User: The target is CRISPR-associated endoribonuclease Cas2 from Caldithrix abyssi DSM 13497.

Target sequence: MSHWLVLYDIRDAKRLRRVAKTIQNYGTRAQKSVFELEVEAEQISKLRKEIQKIIADEDYVVYFNLCEADWQKREKYGKGRYDEEPNEEYYIY

Starting nanobody, numbered sequentially along the chain: EVQLQESGGGLVQAGGSLRLSCAASGSISGINIMGWYRQAPGKQREVVAVILSNGAIWYVDSVKGRFTISRDNAKNTVYLQMNSLKPEDTAVYYCNVQRFRGGYTEEWGKGTLVTVSS

Predicted starting complex, target first:
């Protein structure tokens, strides 16, 4: 068993519902767009494959192993065309 | 490339408070995730708190109710308010930002030491 945090921003309502429903089979919602999982390594691999089939390039999903010492091993999905997303126009300054 | 500057660390007695700041500079458009991590001597770096571009926030259980992450969009600065500090909170605290615009990038601050004495 490892403790995982799954964070996401899904830009389509249908994909959002599918992603959330899929992750719910593996863990507990902690916050909007945030789940905590306590799962075996095989379960995380299975979840990744299921999510990859749902998400588009504009989406992102990040899997944090809360027990992992090397943060460079974090897994990300969705390369997105972020330069076209409305939230990219948010004003961070 | 984003440059990160942390401030606000120091020595504090147990039960005290500190506020950490992380100002991002350089190319800051499209930051998706900002957060605080910490590493105590001889221990693994752990995520403390994160805030997503869509407003979602997460805290590790050991700091829930004591720490508050916030973001000032006008200043592109993330804060960590740390109340009711305990000796086990002693660590180097790192700011981190992640961006997915034009591919994945990640930047770390240099860290700021927080020491909580009993």
């Amino acid at each position: 068993m490892s403790h995982w945090l799954v964070l996401y921003d899904i830009r389509d309502a249908k994909r959002l519902r599918r992603v959330a429903k899929t992750i719910q089979n593996y863990g507990t919602r902690a916050q909007k767009s945030v789940f905590e999982l306590e799962v075996e390594a095989e379960q995380i691999s299975k979840l990744r494959k299921e999510i990859q089939k749902i998400i588009a390039d504009e989406d992102y999903v990040v899997y944090f192993n809360l027990c992992e010492a090397d943060w460079q091993k974090r897994e990300k999905y969705g390369k997105g065309r972020y330069d076209e997303e409305p939230n990219e126009e948010y004003y961070i300054y | 490339e984003v440059q990160l500057q942390e401030s606000g660390g120091g020595l504090v007695q147990a039960g005290g408070s500190l506020r950490l700041s992380c100002a991002a500079s350089g190319s800051i458009s499209g930051i998706n995730i900002m957060g605080w991590y910490r590493q105590a001597p001889g221990k693994q770096r752990e995520v403390v708190a994160v805030i997503l571009s869509n407003g979602a926030i997460w805290y590790v259980d050991s700091v829930k109710g004591r720490f508050t992450i916030s973001r000032d969009n006008a200043k592109n600065t993330v804060y960590l308010q740390m109340n009711s500090l305990k000796p086990e909170d002693t660590a180097v605290y790192y700011c981190n930002v992640q961006r997915f615009r034009g591919g994945y990038t990640e930047e770390w601050g240099k860290g700021t030491l927080v020491t909580v004495s009993s």

Expert: The structures and binding outcomes here all come from computation rather than measurement.

User: For the first step, is it true that M34A, V50I and Y104F together would leave binding unaffected?

Expert: No, predicted binding rises, and this design becomes the template, the basis for further edits. In CDR2, Val50 only grazes target Leu7, whereas the longer Ile50 packs against both Leu7 and Phe64. In CDR3, Tyr104 has no lasting contact, while Phe104 rests against target Lys76. CDR1 position 34 makes no stable contact either way. Fuller hydrophobic packing is a plausible cause, but the edits share the credit.

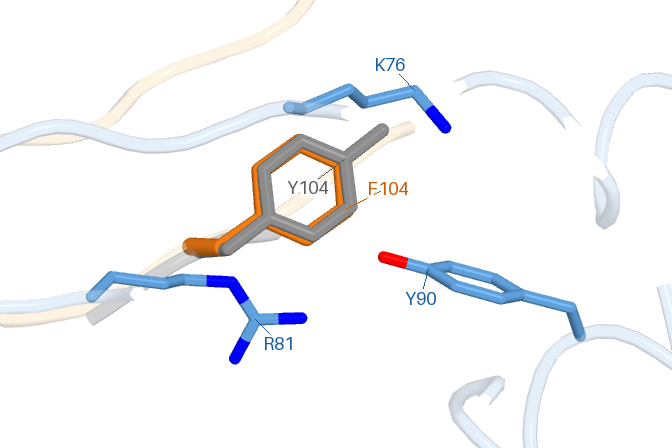
Y104F near target Lys76, Arg81 and Tyr90, with the old side chain gray, the new one orange and target residues blue. In every panel, a dashed line is a polar contact in that particular model; only those that persist from model to model count as bonds in the text.

User: Hypothetically, would L52V make this binder worse or better?

Expert: Worse, by prediction, so the template stays. Leu52 in CDR2 packs against target Leu7, Tyr8 and Tyr60, which the shorter valine hardly reaches. Binder Trp108 also loses its packing on target Trp71. Hydrophobicity alone seems insufficient here without leucine's reach.

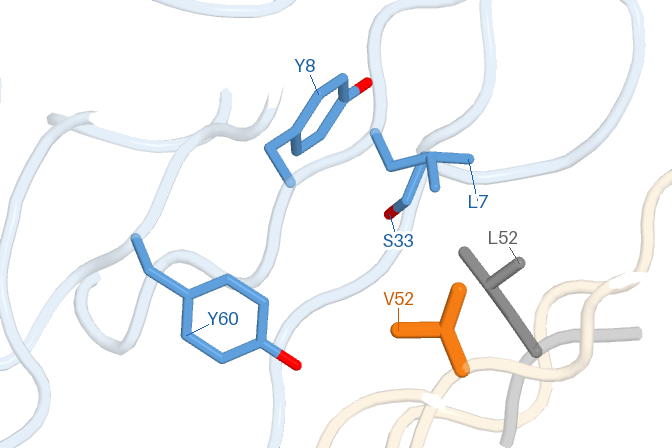
L52V beside target Leu7, Tyr8, Ser33 and Tyr60.

User: I'm worried I50Y, S53V and Q98D might wreck binding. Should I be?

Expert: Yes, predicted binding falls sharply, and the edits are dropped. No reliable pose emerges, so only the old contacts offer clues. Tyrosine may crowd target Leu7 and Phe64, where Ile50 fits. Valine cannot make the hydrogen bond from CDR2's Ser53 to target Tyr60. Aspartate adds charge where CDR3's Gln98 brushes target Phe64, Arg74 and Lys76. Any of these could be responsible.

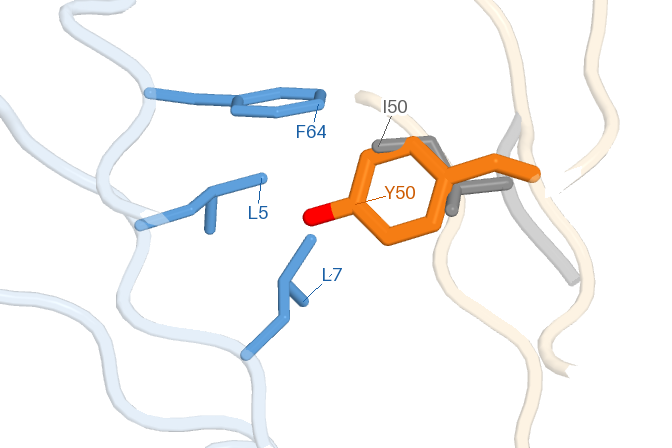
I50Y overlaid on the template's pose, near target Leu5, Leu7 and Phe64.

User: Is it true that I33S would leave binding unaffected?

Expert: No, predicted binding drops steeply, and the template keeps isoleucine. Ile33 in CDR1 lies against target Tyr60 and Val62, while the serine variant cannot be placed with confidence. A small polar side chain probably covers this nonpolar patch poorly.

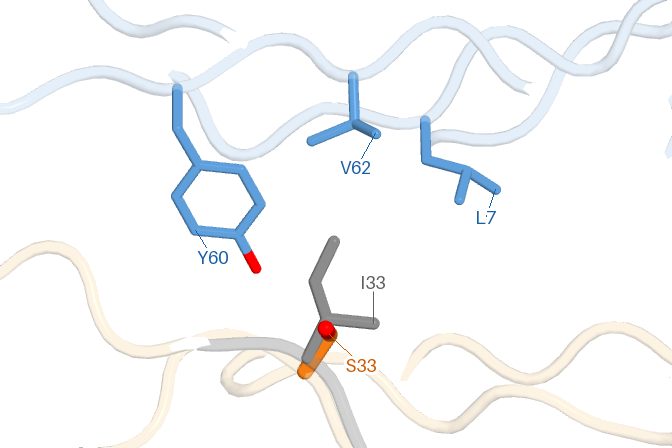
I33S overlaid on the template's pose, near target Leu7, Tyr60 and Val62.

User: Would A56G with Q98E make the binder worse or better?

Expert: Much worse in the prediction, with no dependable pose, so neither is kept. Ala56 in CDR2 only skims target Lys32 and Ser33, and glycine may loosen the loop. Glutamate at 98 might seem suited to target Arg74 and Lys76, but it could also bury a charge beside Phe64. The two effects cannot be separated.

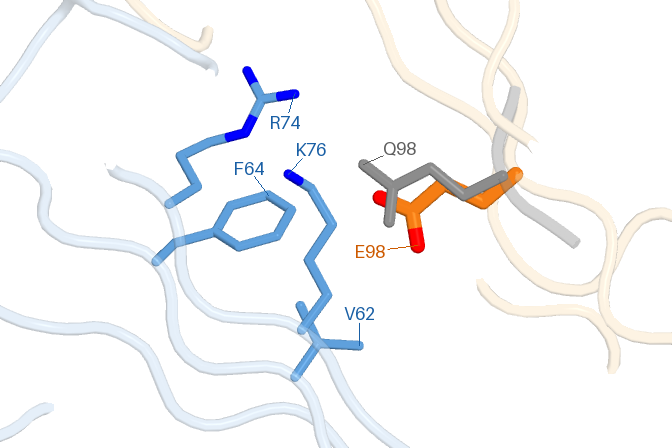
Q98E overlaid on the template's pose, near target Val62, Phe64, Arg74 and Lys76.

User: Should I worry that L52F and N96S might wreck binding?

Expert: Yes, binding is predicted to worsen greatly, and the template stands. The variant has no credible pose. Phenylalanine may be too bulky for Leu52's place against target Leu7, Tyr8 and Tyr60, which, alongside the valine result, would suggest a narrow size preference. However, the loss of CDR3's Asn96, which lightly touches target Arg74, could also matter.

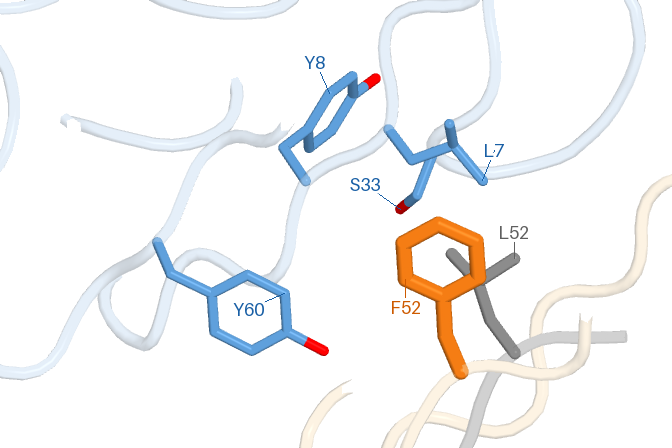
L52F beside target Leu7, Tyr8, Ser33 and Tyr60.

User: Is it true that A56P would make no difference to binding?

Expert: No, predicted binding drops, so alanine stays. Proline packs against target Lys32 and Ser33, which alanine only skims. But binder Ser53 loses its hydrogen bond to target Tyr60, and binder Asn54 loses its bond to the backbone of target Tyr8. The rigid ring probably reshapes CDR2, costing more than the added packing returns.

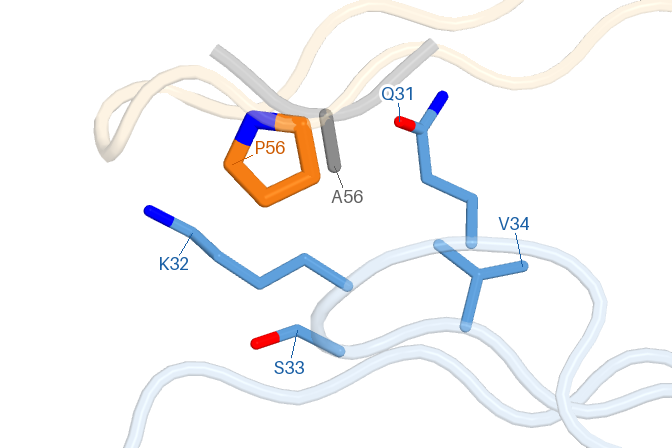
A56P beside target Gln31, Lys32, Ser33 and Val34.

User: Hypothetically, would S53A be worse or better for binding?

Expert: Worse, according to the prediction, and it is set aside. Ser53 hydrogen-bonds to target Tyr60, whereas alanine makes only slight contact and the binder shifts position. Since the edit removes just a hydroxyl, that bond probably helps hold CDR2 in place.

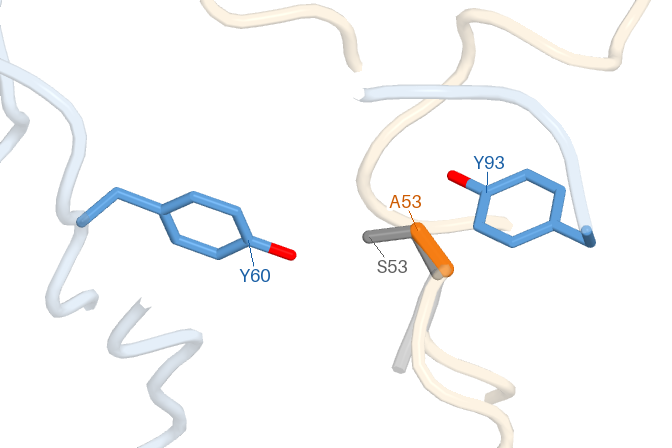
S53A near target Tyr60 and Tyr93, with the old binder overlaid on the new pose.

User: I'm worried about A56H, I57N and W58L together. Should I be?

Expert: Yes, a large loss of binding is predicted, with no trustworthy pose, and the template is unchanged. Trp58 in CDR2 packs against target Leu5, Val34 and Leu66 and hydrogen-bonds to Glu36. Leucine offers less surface and no side-chain donor. That is a likely cost, though histidine also adds bulk near target Lys32, and asparagine changes Ile57's light contact with target Gln31.

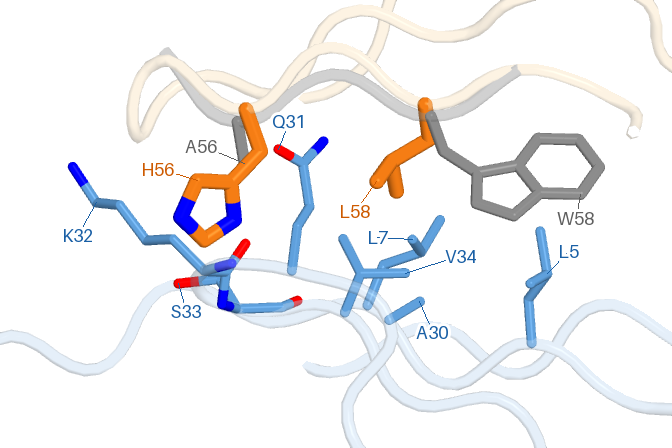
W58L and A56H overlaid on the template's pose, near target Leu5, Leu7 and Ala30 through Val34.

User: Is it true that I33Y, I50L and I57L would leave binding unaffected?

Expert: No, predicted binding falls a long way, and none is carried forward. The pose becomes too uncertain to show new contacts. Tyrosine may overfill Ile33's space against target Tyr60 and Val62. The leucines keep the size of the isoleucines but move the branch point, which could alter the fit at target Leu7, Phe64 and Gln31.

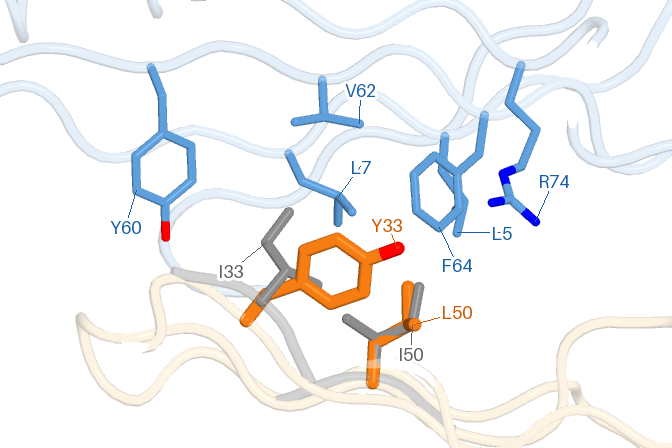
I33Y and I50L overlaid on the template's pose, near target Leu7, Tyr60, Val62 and Phe64.

User: Would I57L with W58I make the binder worse or better?

Expert: Far worse by prediction, so both are discarded. There is no convincing pose. Isoleucine is hydrophobic, but it lacks the broad ring that Trp58 lays against target Leu5, Val34 and Leu66, and the NH that bonds to Glu36. This looks more disruptive than changing Ile57's marginal contact, although neither edit is isolated.

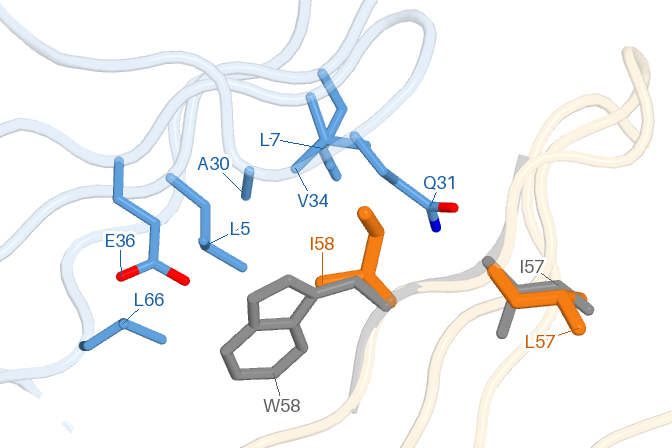
W58I and I57L overlaid on the template's pose, near target Leu5, Gln31, Val34, Glu36 and Leu66.

User: Should I be concerned that S53N, A56Y and W58Q might wreck binding?

Expert: Yes, predicted binding is much weaker, with no settled pose, and the template remains. Glutamine could in principle donate a hydrogen bond to target Glu36, but would hardly replace tryptophan's hydrophobic face. Asparagine changes the reach of Ser53 toward target Tyr60, and tyrosine puts a large ring near target Lys32 and Ser33. The blame cannot be assigned to one edit.

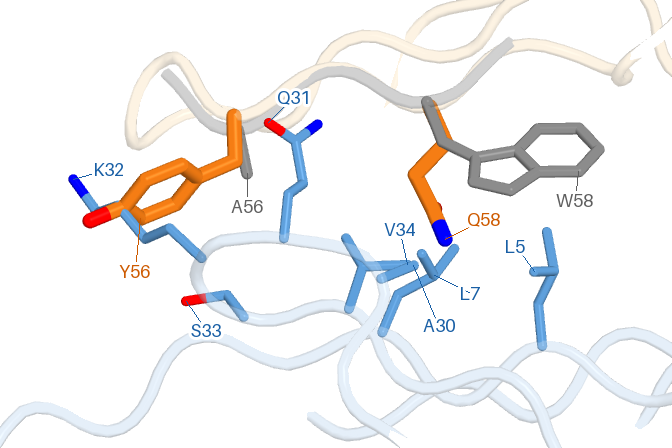
W58Q and A56Y overlaid on the template's pose, near target Leu5, Leu7 and Ala30 through Val34.

User: Is it true that N54G and F104Y would leave binding as it is?

Expert: No, predicted binding drops heavily, and neither enters the template. The variant cannot be positioned reliably. Asn54 in CDR2 packs against target Asp9 and hydrogen-bonds to target Ser33 and the Tyr8 backbone, and glycine has no side chain to offer there. Tyrosine also adds a hydroxyl to the ring resting on target Lys76, which may contribute.

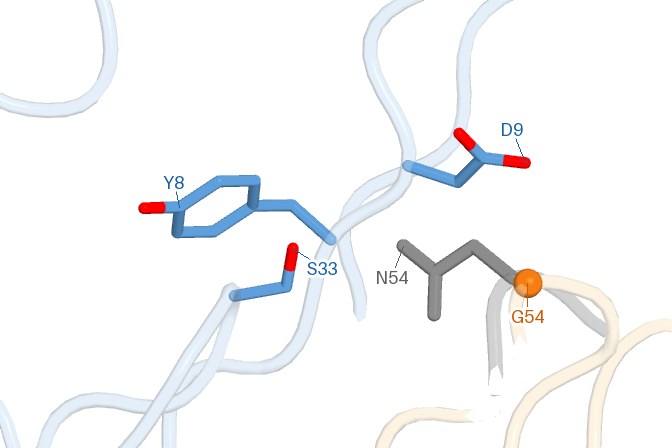
N54G overlaid on the template's pose, near target Tyr8, Asp9 and Ser33.

User: Hypothetically, would I50L with N54M be worse or better?

Expert: Worse in the prediction, so the template holds. Leu50 keeps the packing on target Phe64 but loses Leu7. Met54 lies against target Asp9 and Arg11, without asparagine's hydrogen bonds to Tyr8 and Ser33. Binder Trp108 also loses its contact with target Trp71. Both altered shape and lost polar bonds could explain the decline.

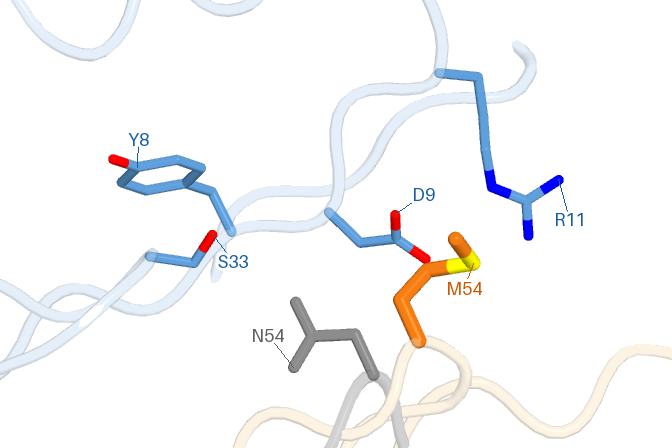
N54M beside target Tyr8, Asp9, Arg11 and Ser33.

User: I'm worried I33V and R101N might wreck binding. Should I be?

Expert: No, they are predicted to enhance it, and this becomes the template. Val33 touches target Tyr60 and Val62 more lightly than Ile33, and neither arginine nor asparagine at CDR3 position 101 holds a consistent contact. The contacts don't explain the gain. Unlike serine, valine keeps position 33 branched and nonpolar, which may be why it is tolerated.

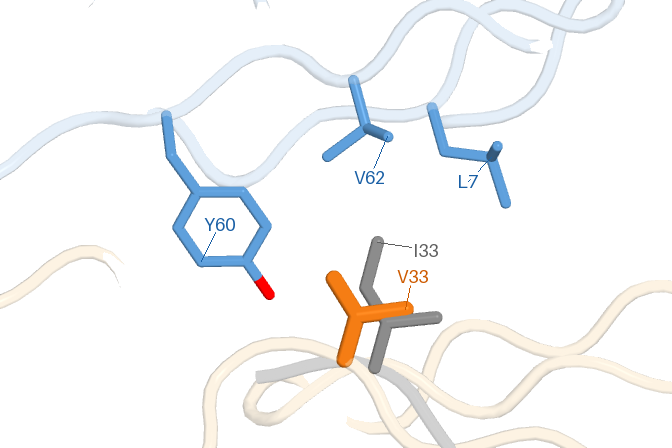
I33V beside target Leu7, Tyr60 and Val62.

User: Is it true that N32S and G102Y would leave binding unaffected?

Expert: No, predicted binding drops, and the edits are not kept. Like Asn32, Ser32 in CDR1 packs against target Tyr60 and bonds to it through the backbone. CDR3 position 102 has no persistent contact before or after, and binder Asn54 even regains a hydrogen bond to target Ser33. These contacts leave the loss unexplained.

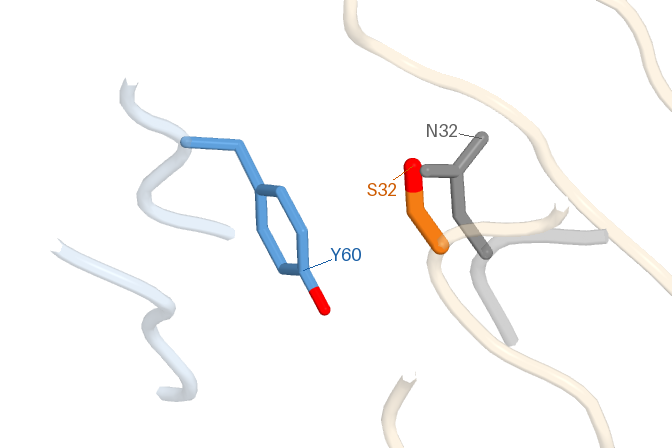
N32S beside target Tyr60.

User: Would F100I make the binder worse or better?

Expert: Better, by prediction, and it joins the template. Phe100 in CDR3 packs against target Tyr60 and Val62, while isoleucine keeps only Tyr60. However, binder Asn101 gains a hydrogen bond to the backbone of target Asp59. The smaller side chain may let the loop settle where that bond can form.

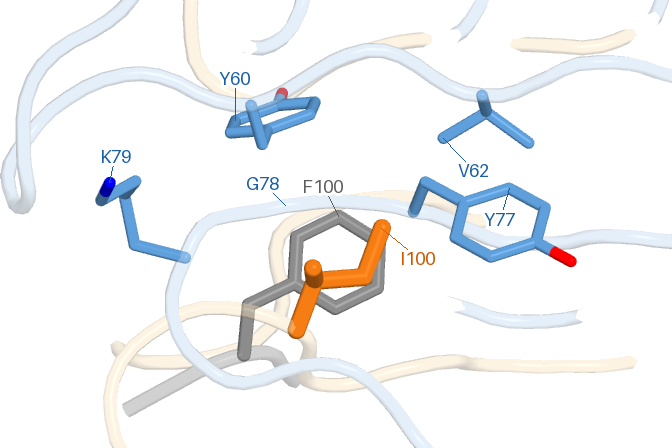
F100I near target Tyr60, Val62, Tyr77, Gly78 and Lys79.

User: Should I worry that I100F with F104Y might wreck binding?

Expert: Yes, binding is predicted to worsen, so the template stays. Phe100 packs against target Tyr60, Val62 and Lys76, but binder Asn101 loses its bond to target Asp59. Position 104 trades a faint contact with target Lys76 for packing on target Tyr93. The loss fits the idea that a ring at 100 hinders the Asn101 bond, though F104Y may contribute.

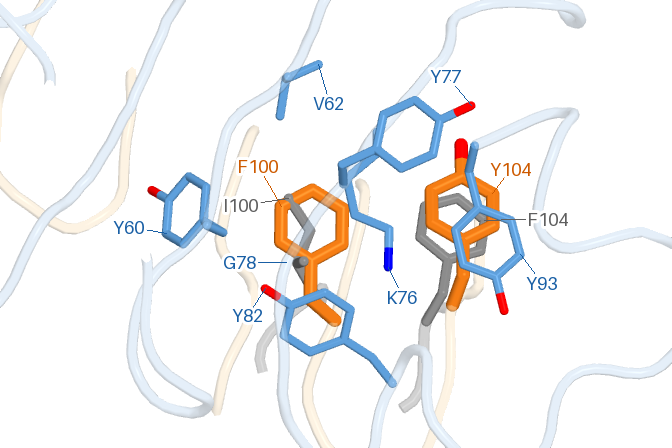
I100F and F104Y near target Tyr60, Val62, Lys76 and Tyr93.

User: Which design is best overall, and what does this target want?

Expert: The best carries I33V, M34A, V50I, F100I, R101N and Y104F. It is predicted to bind far better than the starting nanobody, with moderate confidence in the modelled interface.

Final sequence: EVQLQESGGGLVQAGGSLRLSCAASGSISGINVAGWYRQAPGKQREVVAIILSNGAIWYVDSVKGRFTISRDNAKNTVYLQMNSLKPEDTAVYYCNVQRINGGFTEEWGKGTLVTVSS

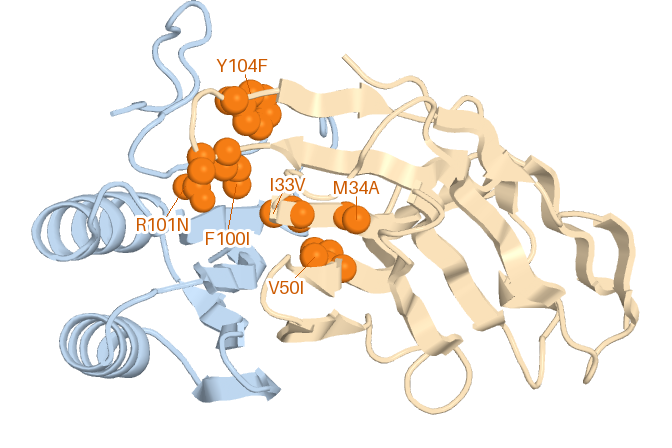
The whole final complex, with the target pale blue, the binder pale orange and side chains that differ from the start as orange spheres.

The predictions favor closely fitted hydrophobic side chains on the target's strands: binder Ile50 against target Leu7 and Phe64, Leu52 against Leu7, Tyr8 and Tyr60, and Trp58 against Leu5, Val34 and Leu66, with a hydrogen bond to Glu36. Trp58 is only ever replaced alongside other edits, so its importance is inferred.

Around target Tyr60, they favor Asn32, a compact nonpolar residue at 33, Ser53's hydroxyl and isoleucine at 100. Binder Asn54 and Asn101 supply hydrogen bonds to the backbones of target Tyr8 and Asp59. Further out, and untested by edits, framework Tyr37 and Val47 pack on target Trp71, and binder Glu106 forms salt bridges with target Arg74 and Lys76.

The predictions disfavor serine at 33, valine at 52, alanine at 53, proline at 56 and phenylalanine at 100. Combined edits also caution against aromatic rings at 33, 50 or 52, acidic residues at 98, and replacing Asn54 or Trp58. Extra packing tends not to pay when it costs the loops their hydrogen bonds.